# Design review: a nanobody against a DUF971 domain-containing protein

The target was a DUF971 domain-containing protein from Gammaproteobacteria.

Target sequence: MAANGASIHISSHTGNESVITAAELREAAMDAGSKRERIDKGFIEVSENIRITEINRVGSTGVNIHFSDGHRRAIYPYAYLSNLASLSDK

Starting nanobody, numbered sequentially along the chain: EVQLVESGGGLVQTGDSLRLSCAASGSTFNILPMAWFRQAPGKQRELVARVFSKGPPHYADFAKVRFTISRDTAKQTVYLQMSSLRPEDTAVYYCAVVSGPGVYWGQGTQVTVSS

Predicted structure:
């Protein structure tokens, strides 16, 4: 898995590459604050030109991703990222 | 668990328009991306378009001009408006969603475009 601020690239074991944008990742965040916002508003409000600022391992099962809007609590299990990538363009 | 039902496919002529619909049912409150894929005979399944709950849709290059995806989040229904259809658009069109840990697919709707 690789990132460049605007997106992450996910490689499958078959060699296929998928790209998930920073905006898509922010919208898909499943931390408590993001879940509450989705319940309250029906969507996640995403800043224009949002970027990924950090990616940190969380144990052996996922990553924490920080965004340029200051959101830093989002955690993405690798299985969840794989599911999101399955609907992504290469 | 989510169940998807596509509709709107059929046999049309080159230049026609069609509107596909996909309604999600079951445990729908955590559905995030909804998407349309297509698979023509002998080809790999390919993304047509996807949309999250809000924000601009994403389109494959072949779809950017002629196709429009839209979503009714309250009904958890996604639509694909196809215009200026061509024989190469002939395929089974599949609806797909991500809902929490699961990826769910519909059974597909056939679109056939005759010359």

All structures and binding effects described here came from computation, and none was measured.

## CDR2 and CDR3 against the target's helices

The first candidate, N30Q/F52L/G55S, was predicted to underperform the starting design, which remained the incumbent. In CDR2, F52 had packed against the target's E24 and E27, while the binder's N30 and G55 had no lasting contacts. The candidate could not be placed reliably on the target. Losing the aromatic ring was a plausible cause, but the substitutions could not be judged separately.

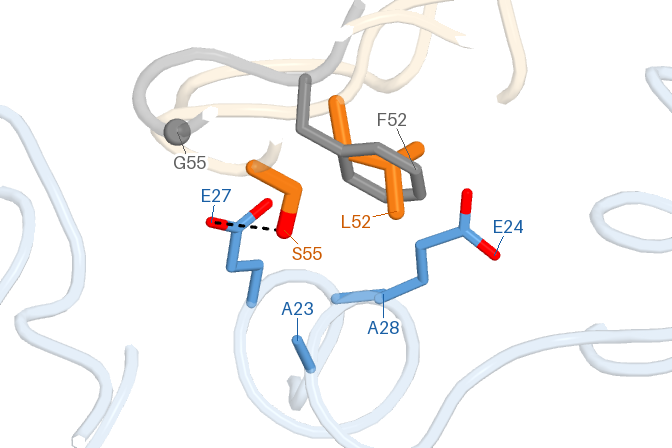
F52L and G55S, with old side chains in gray, new ones in orange and the target's A23, E24, E27 and A28 in blue. Here and below, any dashes link polar atoms that lie close in one sampled model; the description keeps to bonds found in a majority of the models.

On this prediction, V98T would make binding weaker, and it was set aside. V98 in CDR3 had rested on the target's N83, L84 and L87, and with threonine the binding geometry became uncertain. Threonine has nearly the shape of valine but replaces a methyl with a hydroxyl, which suggested that a polar group was costly beside those leucines.

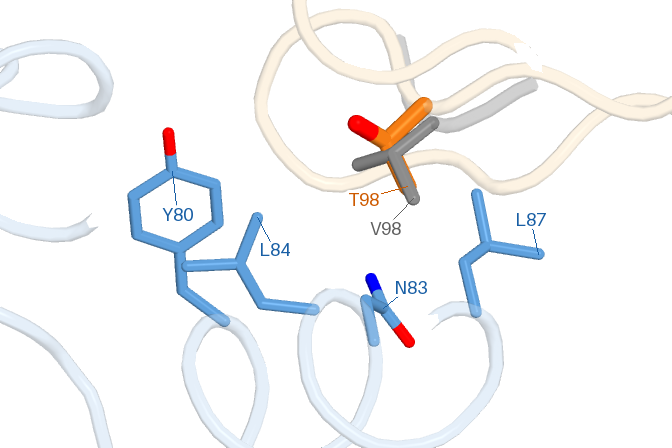
V98T beside the target's Y80, N83, L84 and L87.

With P101G, predicted binding stayed about where it was, and proline was retained. The backbone of P101 in CDR3 had formed a hydrogen bond to the target's N83, whereas glycine made no persistent contact. That bond appeared to be dispensable.

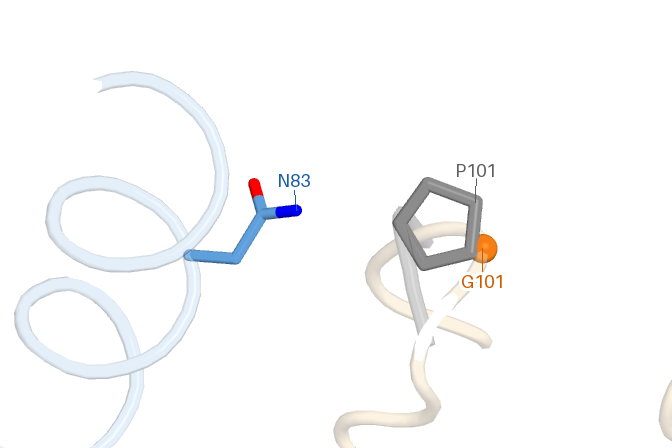
P101G near the target's N83.

Modelled affinity held under K54V, which was not adopted. K54 in CDR2 had lain against the target's F43 and hydrogen-bonded to E27 through its backbone. Valine kept that bond and packed on the target's A23, E27 and V46 instead, while the binder's L32 also reached E27. The lysine's charge seemed unnecessary, consistent with a bond made by the main chain.

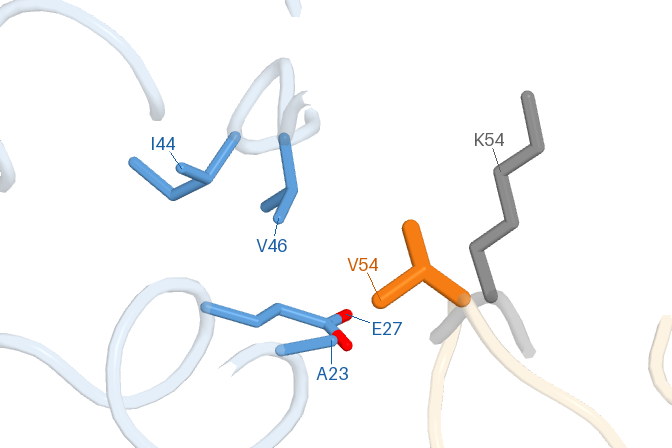
K54V with the target's A23, E27, I44 and V46, the old binder superposed on the new pose.

The takeaway for G55S alone was that predicted binding improved, making it the new incumbent. Glycine at this CDR2 position had not engaged the target, but serine hydrogen-bonded to the target's E27 through both backbone and side chain. A small hydroxyl donor suits a carboxylate, and this probably explained the gain. It also suggested that serine had not been the problem in the first candidate.

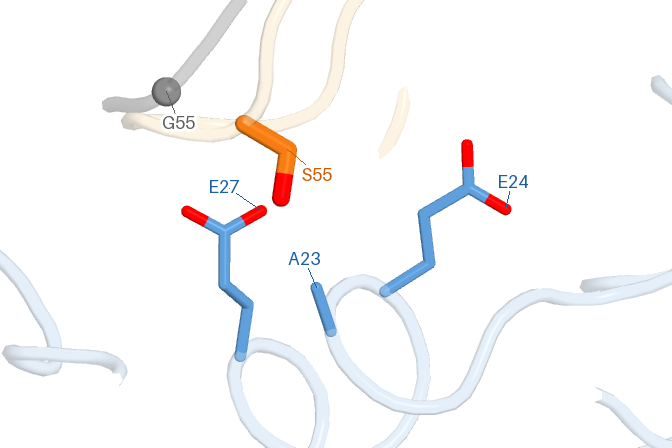
G55S beside the target's A23, E24 and E27.

V98N was predicted to underperform the incumbent by a wide margin and was dropped. Valine's packing on the target's N83, L84 and L87 again gave way to a complex that could not be modelled with confidence. Asparagine is more polar than threonine and lacks valine's branching next to the backbone. Both results pointed to a site that needed a nonpolar side chain.

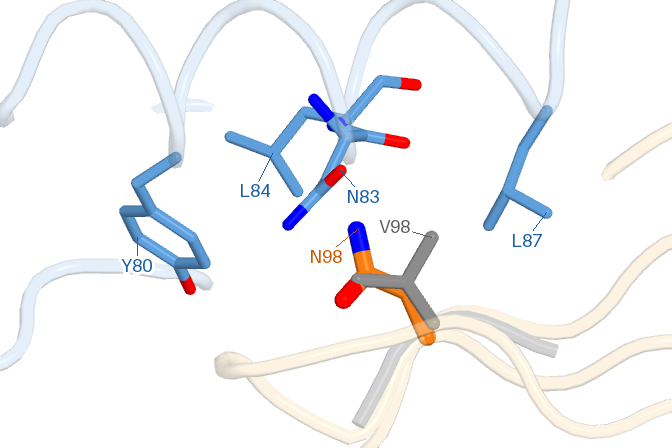
V98N among the target's Y80, N83, L84 and L87.

According to the prediction, R50A/F52M would make binding much weaker, so the incumbent stood. In CDR2, R50 had formed a salt bridge with the target's E24, and F52 had packed on E24 and L84. No dependable binding arrangement emerged. Alanine could not supply the charge and methionine lacked the flat ring, so either change, or both, may have been responsible.

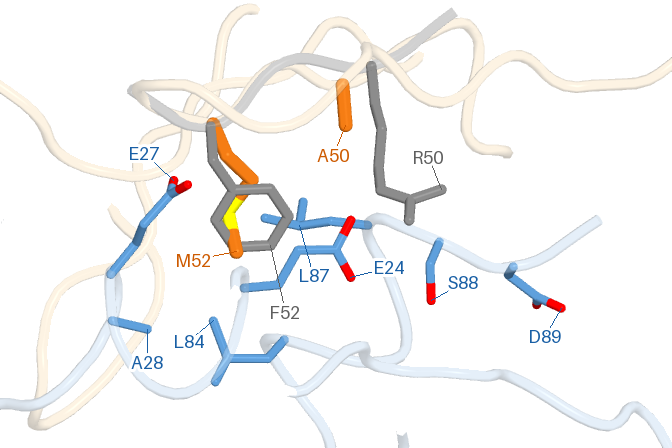
R50A and F52M with the target's E24, E27, A28, L84, L87, S88 and D89.

## CDR1 and CDR2 around the target's E24, A28 and M30

With N30Q/L32T, computed binding went up, and both CDR1 substitutions were carried forward. The binder's N30 had only grazed the target's M30, whereas the longer glutamine packed against it. T32 preserved leucine's contact with the target's A28 and added a hydrogen bond to Y80. Threonine plausibly suited this spot by offering a methyl for packing and a hydroxyl for the tyrosine, although the gain belonged to the pair.

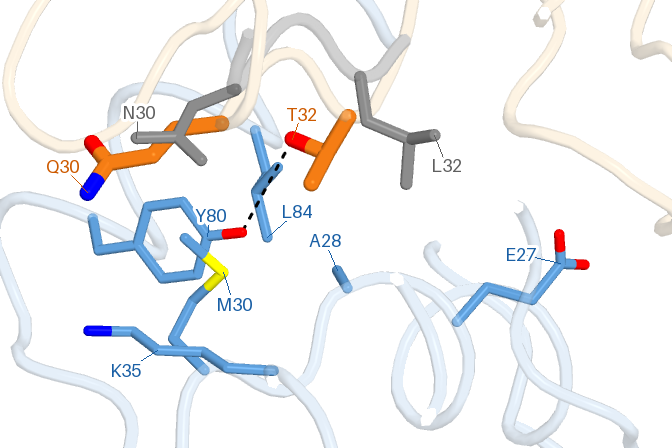
N30Q and L32T near the target's E27, A28, M30, K35, Y80 and L84.

As a result of F52L alone, predicted affinity decreased, and phenylalanine stayed. In the incumbent, the ring had lain on the target's E24 and A28; leucine touched E24 and E27. It remained at the interface, but its smaller, branched side chain probably covered the helix less well. This fitted the earlier losses in candidates that replaced F52.

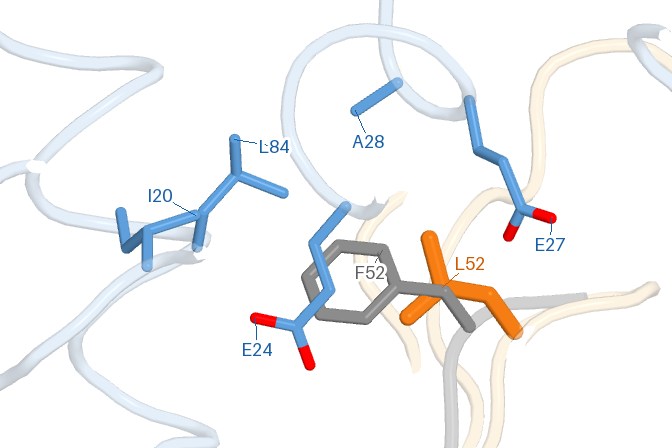
F52L beside the target's I20, E24, E27, A28 and L84.

For T32M/P33S/R50S, the takeaway was a severe deterioration in predicted binding, and none of it was kept. T32 had contacted the target's A28 and Y80, and P33 had packed on its L84 and L87. R50 had paired with the target's E24 and hydrogen-bonded to S88 and the backbone of V19. The candidate had no trustworthy pose. It removed a hydroxyl, put a polar group beside the leucines and gave up a salt bridge, so no single cause could be assigned.

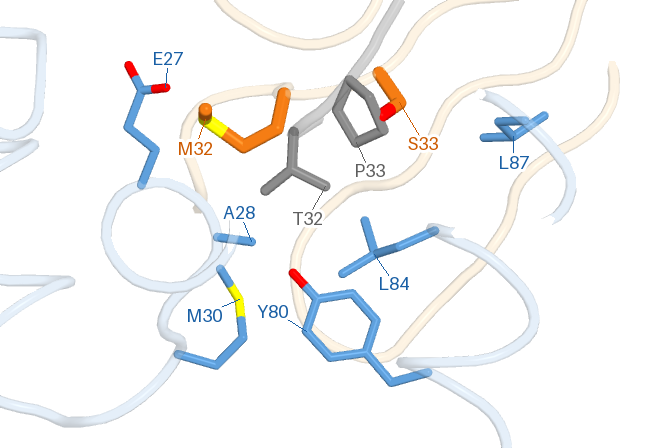
T32M and P33S with the target's E27, A28, M30, Y80, L84 and L87.

## CDR3 and the edges of the interface

H58L/G100S/V103L was predicted to outperform the incumbent and took its place. In CDR2, H58 had made no regular contact, while leucine packed on the target's S88 and K90. In CDR3, G100 had only brushed the target's Y80 and N83, whereas serine settled against M30 and Y80. L103 touched the target's N83, as valine had.

The binder's Q30 also gained packing on the target's K35, with hydrogen bonds to that residue's backbone and to R38. Broader coverage of the target probably helped, but no substitution could be credited individually.

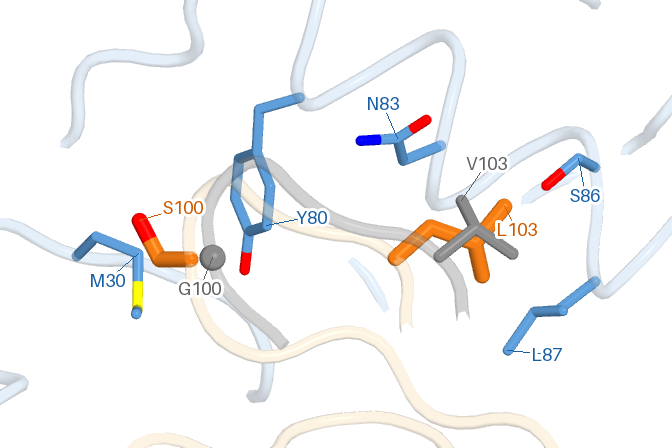
G100S and V103L near the target's M30, Y80, N83, S86 and L87.

On this prediction, S100D would leave binding essentially unchanged, so serine was kept. Aspartate retained the contact with the target's M30, lost the one with Y80 and formed a salt bridge with K35. The new ion pair may only have offset the cost of stripping water from the charges, a common limit on the value of surface salt bridges.

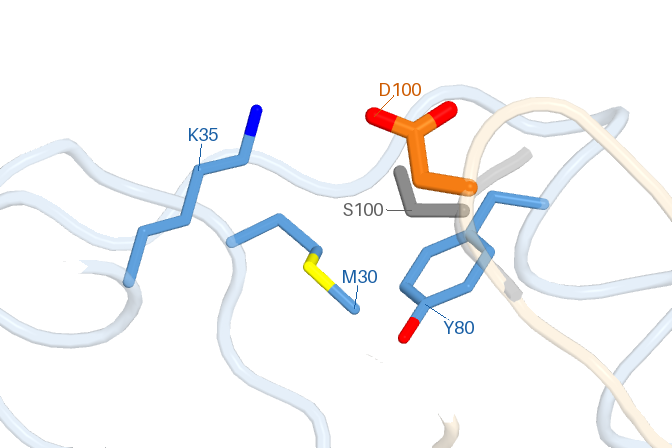
S100D beside the target's M30, K35 and Y80.

## The target's L84–L87 patch and its surroundings

With P33K/P56L, modelled binding went down sharply, and the candidate was discarded. In CDR1, lysine kept proline's packing on the target's L84 and L87, added contact with S88, and hydrogen-bonded to S88 and the backbone of L84. In CDR2, P56 had skimmed the target's E24, and leucine made no consistent contact.

Elsewhere, the binder's A96 and W105 gained packing on the target's L87. However, R50 lost its contacts with the target's L87 and S88, and Q30 lost its bond to the K35 backbone. A long, charged side chain beside the leucines may have disturbed its neighbors, though removing either proline could also have altered a loop. The added contacts did not amount to a better design.

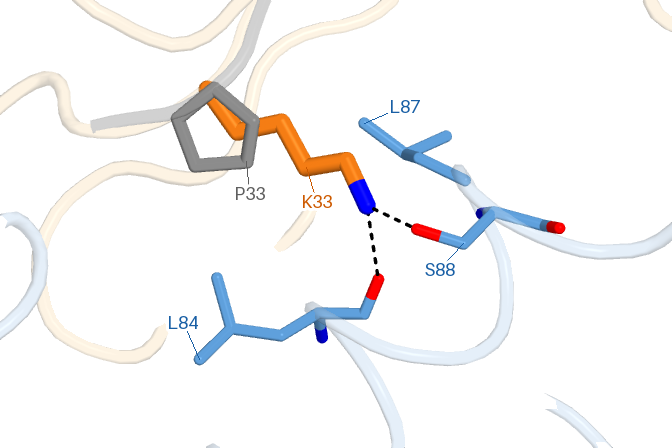
P33K against the target's L84, L87 and S88.

When P101G was tried on the current incumbent, predicted affinity increased, and this time it was adopted. The backbone hydrogen bond to the target's N83 disappeared as before, and the binder's S100 also lost its packing on Y80. The contacts therefore did not explain the gain. Glycine may have relieved strain in a loop that now carried S100 and L103, which would fit its neutral effect earlier.

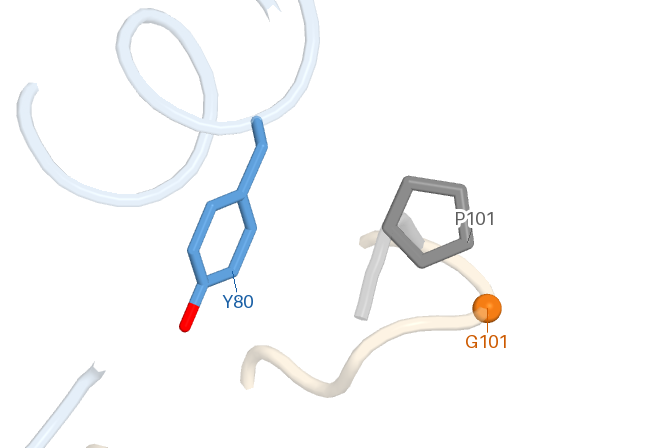
P101G near the target's Y80.

The takeaway for P33V was that predicted binding held steady, and proline remained. Valine packed on the target's L87 but no longer on L84. The binder's F52 shifted from the target's E27 to A28, S55 gained contact with E24, and T73 reached G42. A compact nonpolar residue seemed sufficient at position 33, in contrast to the serine and lysine of the earlier combinations.

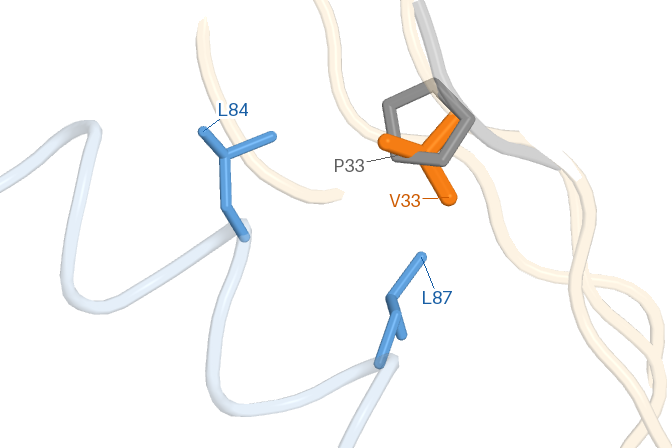
P33V beside the target's L84 and L87.

## CDR1 and CDR2 near the target's K35, R38 and F43

Q30N/F52L/K54L was predicted to fall far short of the incumbent and was not kept. The shorter N30 still touched the target's M30 but lost glutamine's packing on K35 and its hydrogen bonds to the K35 backbone and R38. L52 contacted the target's E24 and E27, as phenylalanine had, and L54 preserved lysine's backbone bond to E27 and packing on F43. The reduced reach at position 30 was the visible loss, but F52L had already lowered predicted binding alone and probably contributed.

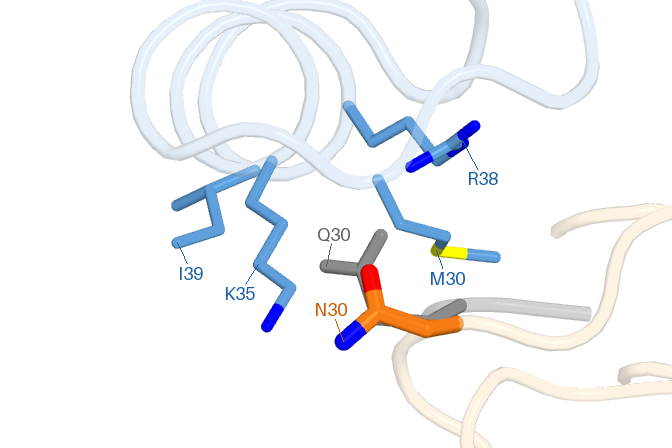
Q30N with the target's M30, K35, R38 and I39.

## What the target wants from a binder

The best design carried N30Q/L32T/G55S/H58L/G100S/P101G/V103L. It was predicted to bind far better than the starting nanobody, with a confidently modelled interface.

Final sequence: EVQLVESGGGLVQTGDSLRLSCAASGSTFQITPMAWFRQAPGKQRELVARVFSKSPPLYADFAKVRFTISRDTAKQTVYLQMSSLRPEDTAVYYCAVVSSGGLYWGQGTQVTVSS

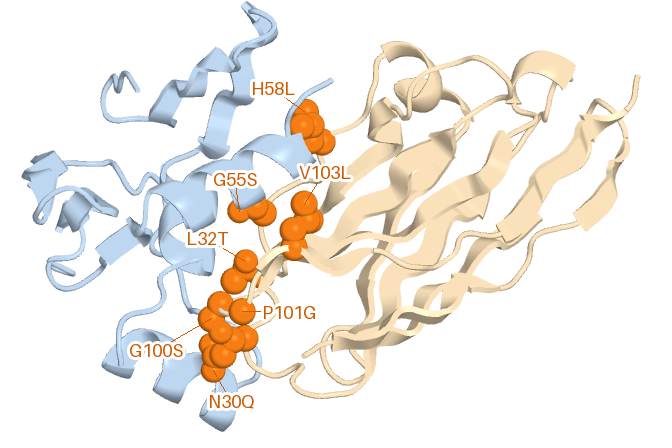
The whole final complex, with the target in pale blue, the binder in pale orange and side chains that differ from the start as orange spheres.

The predictions favored compact, nonpolar side chains over the target's L84 and L87. The binder's V98 and P33 covered these leucines, supported at L87 by A35 and F37. Valine also served at position 33.

At the target's E24 and E27, they favored the binder's R50 for the salt bridge, F52 for aromatic packing and S55 for hydrogen bonding. R50 was only ever replaced in combinations, so its importance was less firmly established. Binder positions 53 and 54 bonded to E27 through their backbones, and 54 tolerated valine.

Around the edges, the favored design used Q30 to reach the target's M30, K35 and R38, and T32 to bond to Y80. It placed leucines at binder positions 58 and 103 and serine at 100, where aspartate did about as well. All of these had entered in groups. Glycine at 101 helped only in the later background.

The predictions argued most directly against polar residues at binder position 98 and leucine at 52. Combinations that removed R50, shortened Q30 or put serine or lysine at 33 also fared poorly and were best avoided.